Scientist: This site on a STAS/SEC14 domain-containing protein from Hymenobacteraceae is mostly loops, mixing charged side chains and exposed backbone with aromatic and aliphatic groups. How does a 68-residue helical minibinder cover the greasy parts while satisfying the polar ones?

The target sequence is: MDKQYPFKDSPQLVFHKEYVSIHLLEAQSLLLLEWKRQISMEERKVGFQEALAFTHKNQISRWLVDDLQLYIITAEEKEWILTQFQEEASKSPLLKLAVVTADFYPSLVVNTEFTEKTKEGYEAKGVIQHEVFTDYASALHWLLPDREV

The starting binder is: MSGLTVEERLKIAEDAAKDPDKLEKLKEALDAMTEDDFAEVLTKYDQKHGPEDKYGKILALEFLKRKQ

The predicted pose of the binder on its target:
């Protein structure tokens, strides 16, 4: 869990389990999802399904997904992400999805091949833009309009 | 090392976390695991020990070295 955000409003915690938290910043149309540890496929489905429910309810257009505590995504999970999740997400108001991941685990969690497949999947299914970052600041800069000149 | 249960693999990882003399047994077990086998062990490790135990990172690095 991040201790500090660069926003006027505090993020609102809307869903919490031992392995996941979801916060909303409605003014920025932003959902923050943080994985707290390595998770199972069932735990992943719960978190993403709750995030999609809040996305629909609150007309959220931007997600930041914190994968820093994830070390491996199984083949079954990757297939679910590339098929069912992307299909459902593309029916939501979501426009931008940023993932923050550890730089030194690209072959287990996010690698060049999987990253390219996810981008291609979103493009084929709708309008969602997907990018991967190694820190919160870079992800937030990409997700949010630059309000300063 | 094929045929080990997830519980046996978890015990091997827990033993290696406490005793560096057990590292060779961990390496042998990791060599025998697929990515899916390892994901199951790592998930159970983190479920049991919680998000504050960082040994999962060490396990993941060792696994990566062996699956190049």
């Amino acid at each position: 869990m991040d201790k500090q955000y660069p926003f006027k409003d505090s993020p609102q915690l809307v869903f919490h389990k031992e392995y996941v938290s979801i916060h909303l910043l409605e003014a920025q149309s932003l959902l923050l999802l943080e994985w707290k540890r390595q998770i199972s496929m069932e735990e992943r489905k719960v978190g993403f399904q709750e995030a999609l429910a809040f996305t629909h309810k609150n007309q959220i257009s931007r997600w930041l997904v914190d994968d820093l505590q994830l070390y491996i995504i199984t083949a079954e999970e990757k297939e679910w992400i590339l098929t069912q999740f992307q299909e459902e997400a593309s029916k939501s108001p979501l426009l931008k999805l940023a993932v923050v991941t550890a730089d030194f685990y690209p072959s287990l969690v996010v690698n060049t091949e999987f990253t390219e497949k996810t981008k291609e999947g979103y493009e084929a299914k709708g309008v969602i833009q997907h990018e991967v970052f190694t820190d919160y600041a870079s992800a937030l800069h990409w997700l949010l309009p630059d309000r300063e000149v | 090392m094929s045929g080990l249960t997830v519980e046996e693999r978890l015990k091997i990882a827990e033993d290696a976390a406490k005793d560096p003399d057990k590292l060779e047994k961990l390496k042998e077990a990791l060599d025998a695991m697929t990515e899916d086998d390892f994901a199951e062990v790592l998930t159970k490790y983190d479920q049991k020990h919680g998000p504050e135990d960082k040994y999962g990172k060490i396990l993941a690095l060792e696994f990566l070295k062996r699956k190049q």

Colleague: All structures and binding outcomes here are computed predictions, with nothing measured experimentally. The binder's third helix lies along target residues 37 to 40 and I72, while its fourth faces target Y71, F104 and Y105.

Scientist: What happens with Q47K and K57P together?

Colleague: The modelled interaction gets much weaker. Binder Q47, in helix 3, rests against target R37 and hydrogen-bonds to target E43, while binder K57, in helix 4, lies against target Y71 and F104. The mutant has no reliable placement, and this pair cannot tell us which change is responsible.

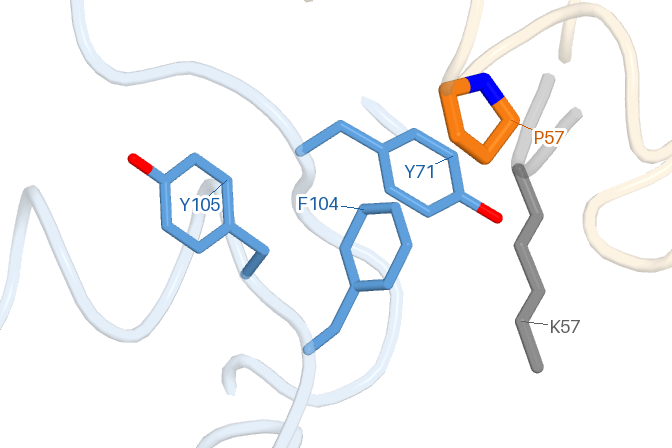
K57P beside target Y71, F104 and Y105, with the old side chain gray, the new one orange and target residues blue. These views use one predicted model apiece and draw its polar contacts as dashes; the text follows the consensus of the predictions, so the two can differ.

Scientist: How does D36L with K57L compare with the start?

Colleague: The calculation disfavors it. Binder L57 keeps lysine's aromatic neighbors, but L36, in helix 3, gives up aspartate's faint contact with target T74 and A75. Binder A39 also loses target I72, and binder P51 loses target K36. Extra hydrophobicity brings no new packing here.

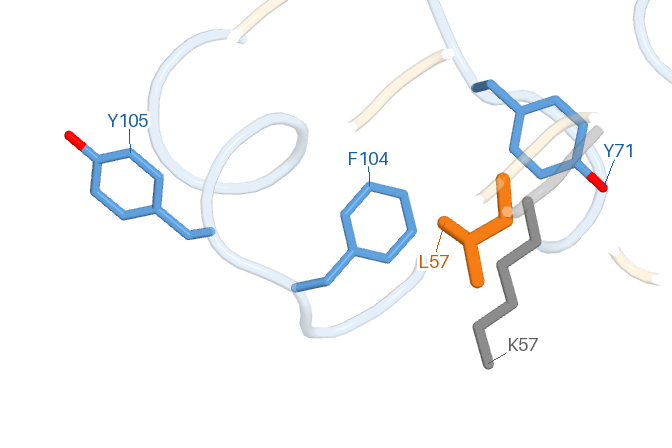
K57L with target Y71, F104 and Y105.

Scientist: And F38E with K57M?

Colleague: The modelled interface deteriorates, and no dependable pose emerges. Binder F38 only grazes target I72, so its ring may mainly support the binder's own core, where a charge would be costly. The methionine could also contribute.

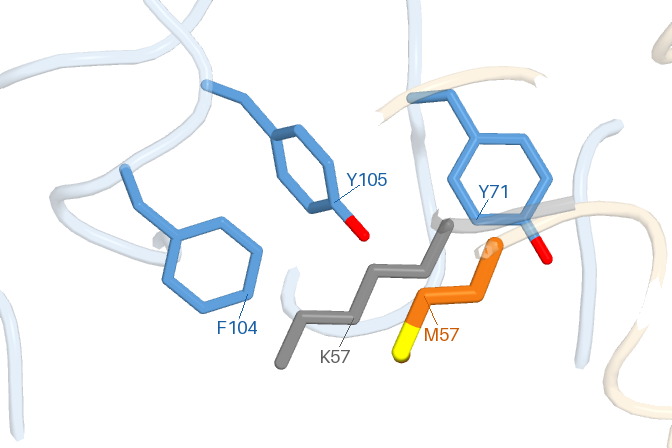
K57M with target Y71, F104 and Y105.

Scientist: What does Q47K do alone?

Colleague: It is computed to be strongly unfavorable. This change is enough to leave the pose uncertain. Lysine might seem a good partner for target E43, but it also brings positive charge near target R37. A neutral amide probably suits that mixed environment better.

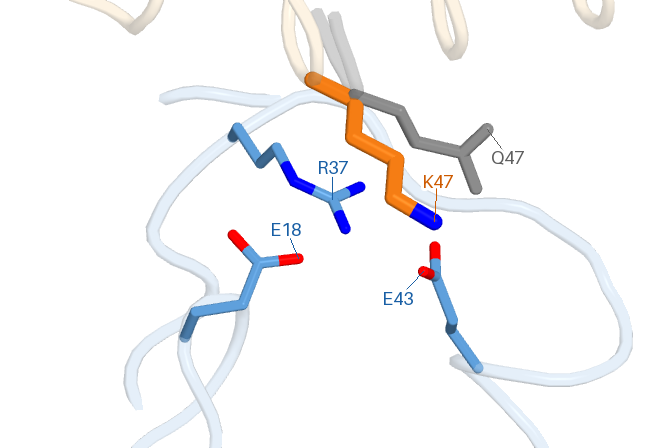
Q47K with target E18, R37 and E43.

Scientist: What about F63I in helix 4?

Colleague: The modelled interaction gets weaker. Both side chains just brush target I72, so the contacts don't explain it. Possibly the aromatic ring supports helix packing better than a smaller, branched group.

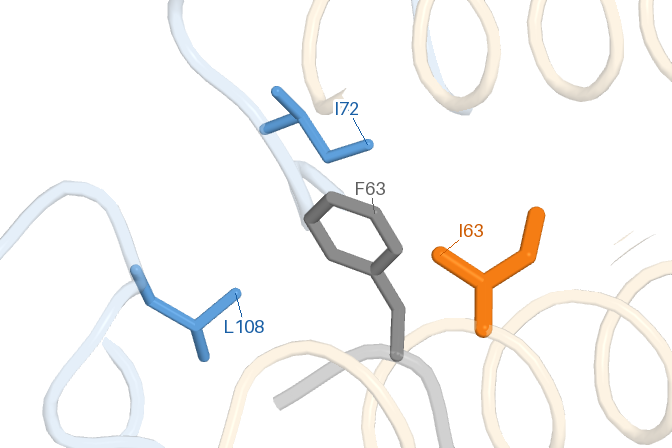
F63I with target I72 and L108.

Scientist: Suppose we combine K57I and L61T.

Colleague: That mutant is disfavored by the calculation. Originally binder K57 and L61 cover target Y71, F104 and Y105; now the placement is unreliable. Both replacements branch at the beta carbon, which can strain a helix, though their effects aren't separated.

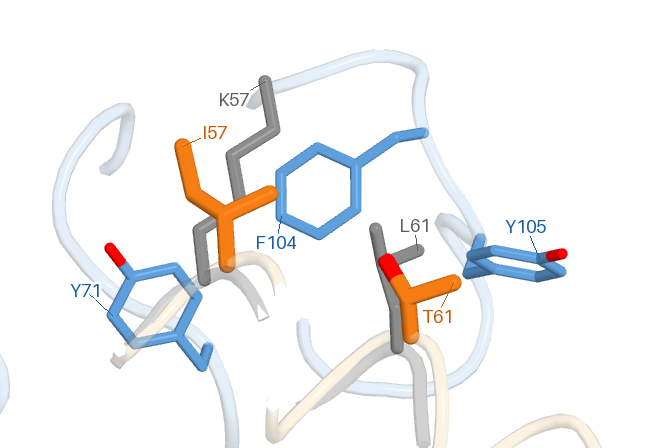
K57I and L61T with target Y71, F104 and Y105.

Scientist: How about K25V with D46Q?

Colleague: The modelled interface improves greatly, making this the best design so far, and both changes carry forward. Binder position 25, in helix 2, has no stable target contact either way. In helix 3, Q46 keeps aspartate's contact with target R37 and its hydrogen bond to the target Q38 backbone, but no longer packs against Q38. Binder D36 gains packing with target T74, and binder P51 with target R37, while binder K57 loosens from target Y71. A longer, neutral side chain may seat the helix better, but valine could be helping within the binder.

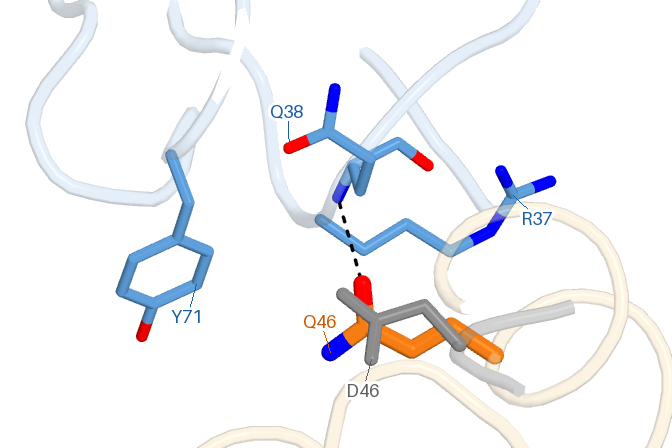
D46Q with target R37, Q38 and Y71.

Scientist: On that new background, what does T43L do?

Colleague: The modelled interaction becomes far weaker. Binder T43, in helix 3, nestles against target I39 and S40 and hydrogen-bonds to the I39 backbone. Leucine is bulkier and lacks a hydroxyl, which plausibly explains why no convincing pose remains.

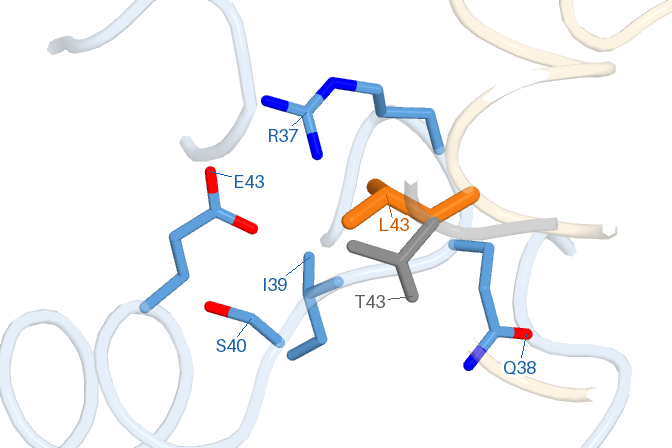
T43L with target R37, Q38, I39, S40 and E43.

Scientist: Q47N keeps an amide. How does it fare?

Colleague: The calculation strongly disfavors it, and the binder's placement becomes uncertain. Asparagine is one methylene shorter and may not reach target E43. Together with the lysine result, this suggests that both length and chemistry matter.

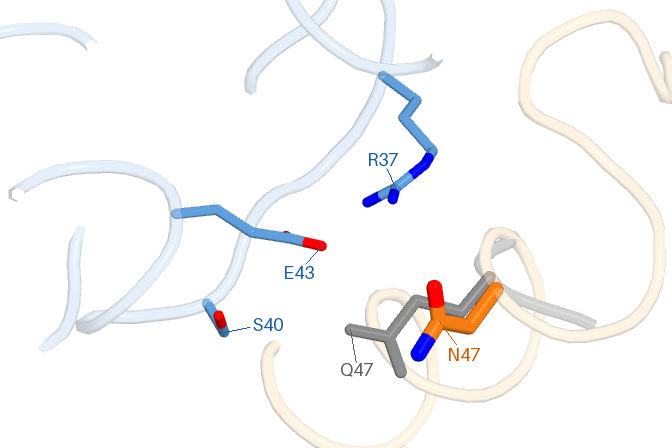
Q47N overlaid on the earlier design's pose, with target R37, S40 and E43.

Scientist: What comes of E35L with L61T?

Colleague: The modelled interaction is essentially unchanged, so neither change is kept. Binder L35, in helix 3, lies against target I72 as glutamate does. Binder L61 only skims target F104 and Y105 in this background, and threonine still skims Y105. Binder K57 gains a hydrogen bond to target Q69. Both positions seem tolerant, unless opposing effects cancel.

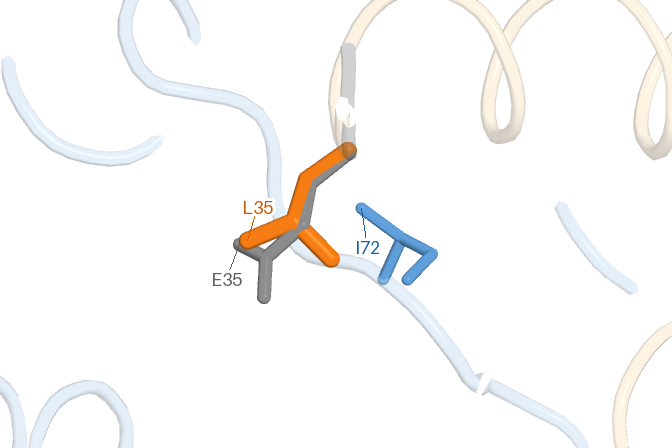
E35L with target I72.

Scientist: And G50H with K57R?

Colleague: This pair is computed to be unfavorable. Binder G50, in the loop after helix 3, lightly touches target E18, whereas histidine finds no lasting partner. Binder R57 grazes target Y71 but loses lysine's slight contact with Q69. Binder L64 picks up target P106, yet binder P51 loses target K36 and R37. Replacing flexible glycine may reshape the loop, though arginine's part is unresolved.

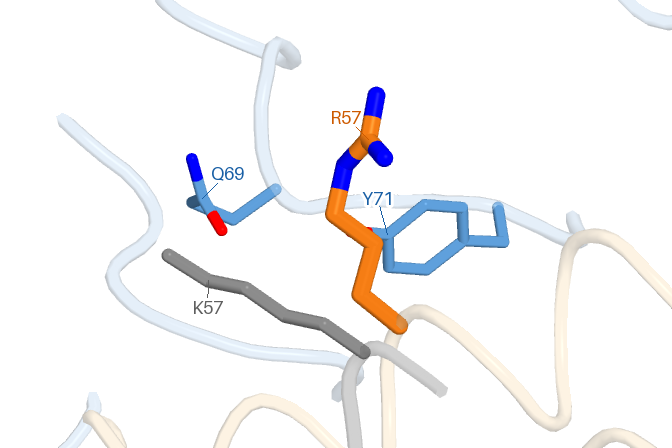
K57R with target Q69 and Y71.

Scientist: What is the effect of A39E?

Colleague: The modelled interface deteriorates sharply, leaving no trustworthy pose. Binder A39 sets its methyl group against target I72. Glutamate probably crowds that spot and pushes a charge against a hydrophobic surface.

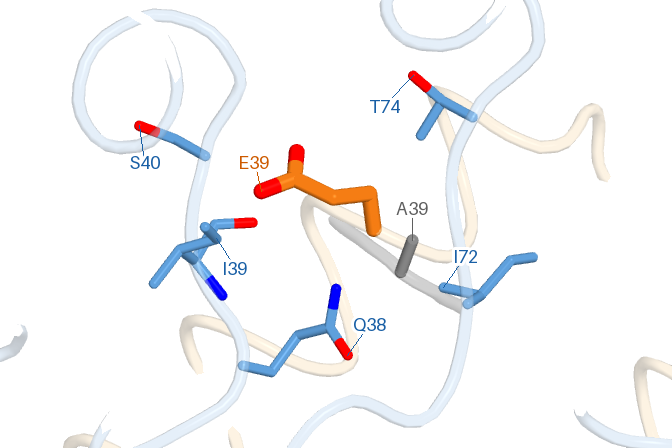
A39E with target Q38, I39, S40, I72 and T74.

Scientist: How do Q46N and A60I behave together?

Colleague: They are heavily disfavored by the calculation, with no settled placement. The shorter amide at binder 46 may miss the target Q38 backbone, while isoleucine at binder 60, in helix 4, may crowd target Y71 where alanine fits. Either could be responsible.

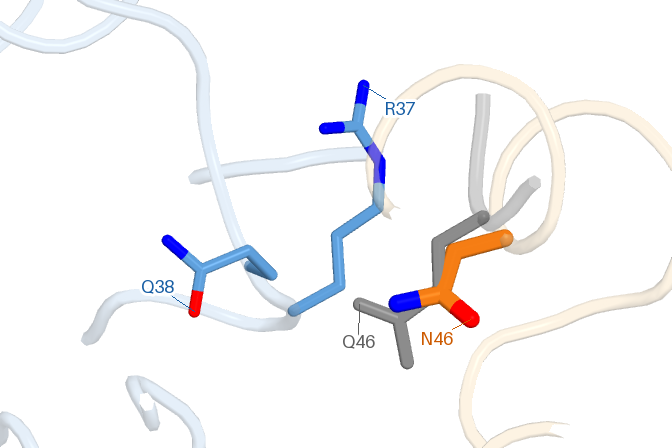
Q46N with target R37 and Q38.

Scientist: What about P51R in the loop?

Colleague: The modelled interaction gets much weaker. Binder P51 sits against target E18, K36 and R37, and with arginine the pose is no longer reliable. A long, flexible side chain may be a poor substitute for the compact ring that also restrains the loop.

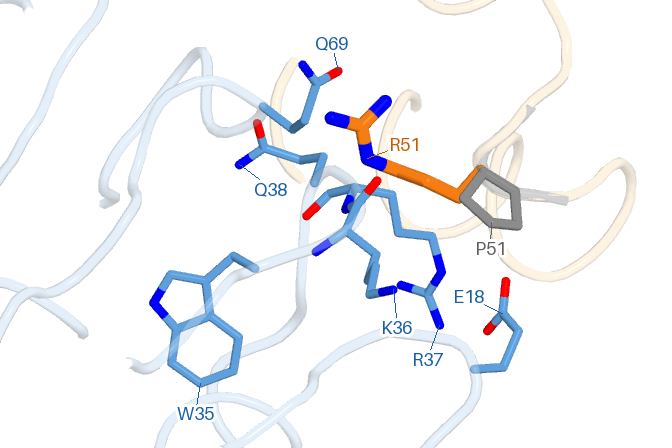
P51R overlaid on the earlier design's pose, with target E18, K36 and R37 among its neighbors.

Scientist: And two amides, E35Q and D36Q?

Colleague: The calculation disfavors this mutant. Binder Q35 still meets target I72. Binder D36 contacts target T74 and hydrogen-bonds to the A75 backbone, and glutamine maintains neither interaction. That points toward position 36, where a short carboxylate may accept a backbone NH well, but the change isn't isolated.

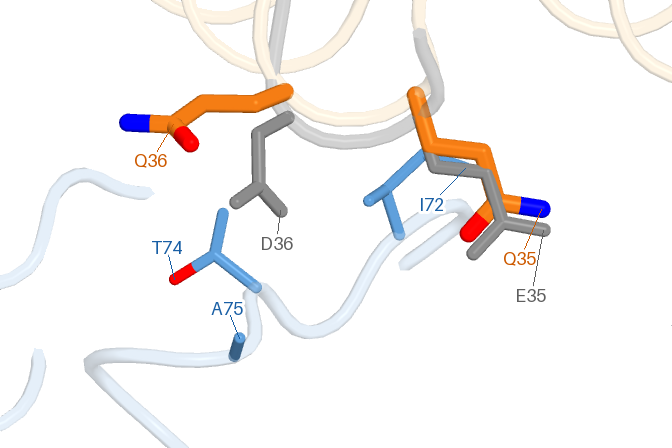
E35Q and D36Q with target I72, T74 and A75.

Scientist: What does K57I give with L61E?

Colleague: The result is computed to be highly unfavorable, and the pose is undetermined. The original binder residues make only light contact, K57 with target Q69 and Y71, and L61 with target F104 and Y105. A carboxylate beside those rings may be costly, but isoleucine could also be at fault.

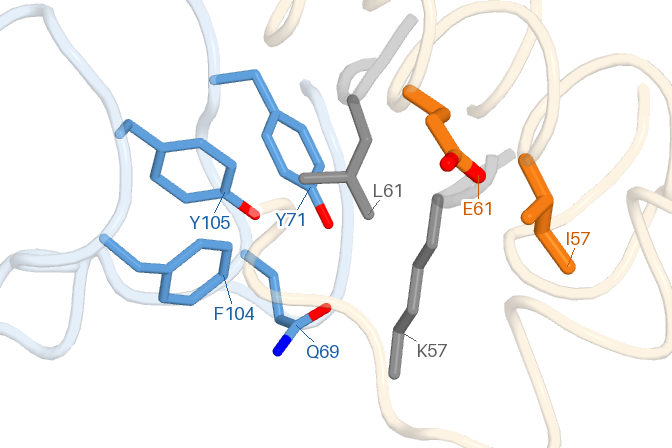
K57I and L61E overlaid on the earlier design's pose, with target Q69, Y71, F104 and Y105.

Scientist: How does P51E fare?

Colleague: The modelled interface deteriorates greatly. Despite its complementary charge, glutamate only grazes target K36 and R37 and loses target E18. Since both charges fare poorly here, proline's shape and rigidity probably matter more than charge pairing.

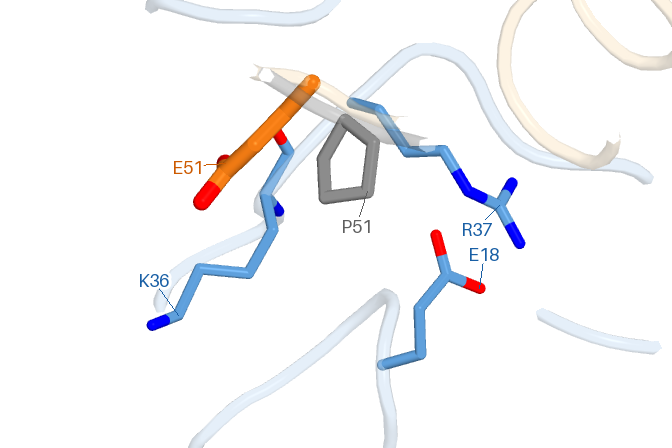
P51E with target E18, K36 and R37.

Scientist: What happens with T43Y and Q47E?

Colleague: The modelled interaction is far weaker, with no credible placement. Tyrosine has a hydroxyl, but probably too far out to replace threonine's bond to the target I39 backbone. Binder E47 would face target E43 with a like charge. Both changes disturb hydrogen-bonding positions, so the cause may be shared.

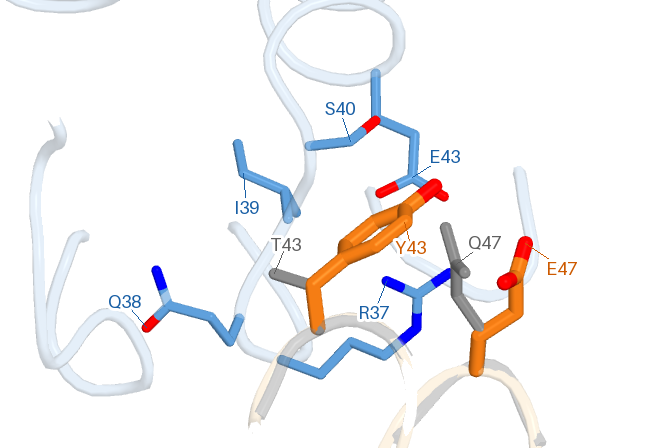
T43Y and Q47E overlaid on the earlier design's pose, with target R37, Q38, I39, S40 and E43.

Scientist: And K57P alone on the best design so far?

Colleague: It is favored by the calculation and is kept. Lysine only brushes target Q69 and Y71, and proline just brushes Y71, so these contacts don't explain the gain. Proline may help set the backbone in the early part of helix 4. Its earlier appearance came on the starting background alongside Q47K, which is strongly unfavorable by itself and could have masked a benefit.

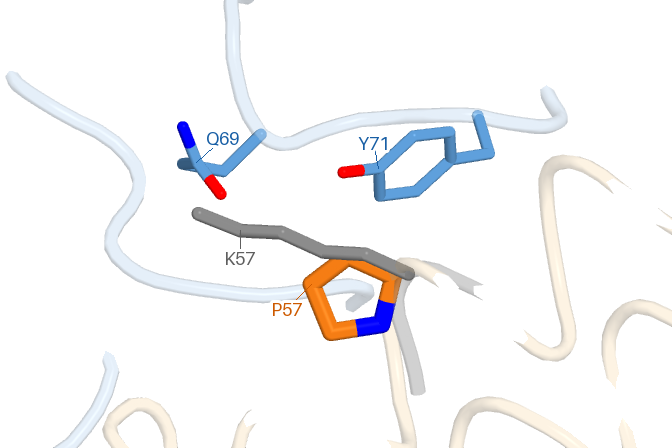
K57P with target Q69 and Y71.

Scientist: Which design comes out best overall?

Colleague: The one carrying K25V, D46Q and K57P. Its modelled interaction is much stronger than the start's, and its interface is predicted with confidence.

Its sequence is: MSGLTVEERLKIAEDAAKDPDKLEVLKEALDAMTEDDFAEVLTKYQQKHGPEDKYGPILALEFLKRKQ

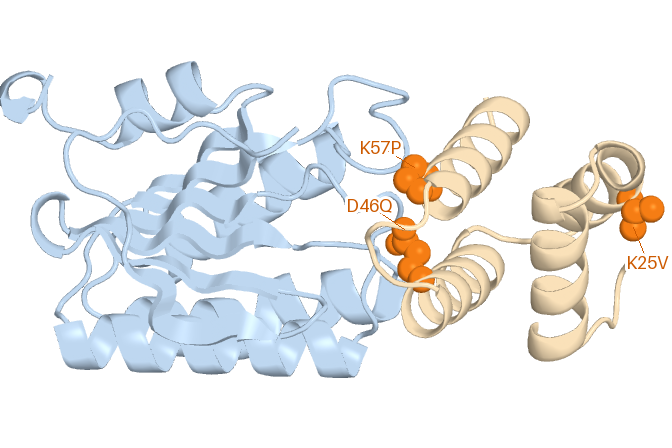
The final complex, with the target pale blue, the binder pale orange and side chains that differ from the start as orange spheres.

Scientist: So what does this target want from a binder?

Colleague: The predictions favor precisely sized polar groups along helix 3: T43 bonding to the target I39 backbone, Q47 reaching target E43, and Q46, introduced together with V25, bonding to the target Q38 backbone. They also favor a small A39 against target I72, compact P51 against target E18, K36 and R37, and probably a short D36 beside target T74.

Binder L42, A60, L61, F63 and L64 provide nonpolar cover around target Y71, I72 and F104, with proline preferred at 57. Positions 35 and 61 appear to allow some variation. The calculations argue against bulk at 43, a large charged group at 39, lysine or a shorter amide at 47, and either charge at 51, even where a salt bridge looks tempting.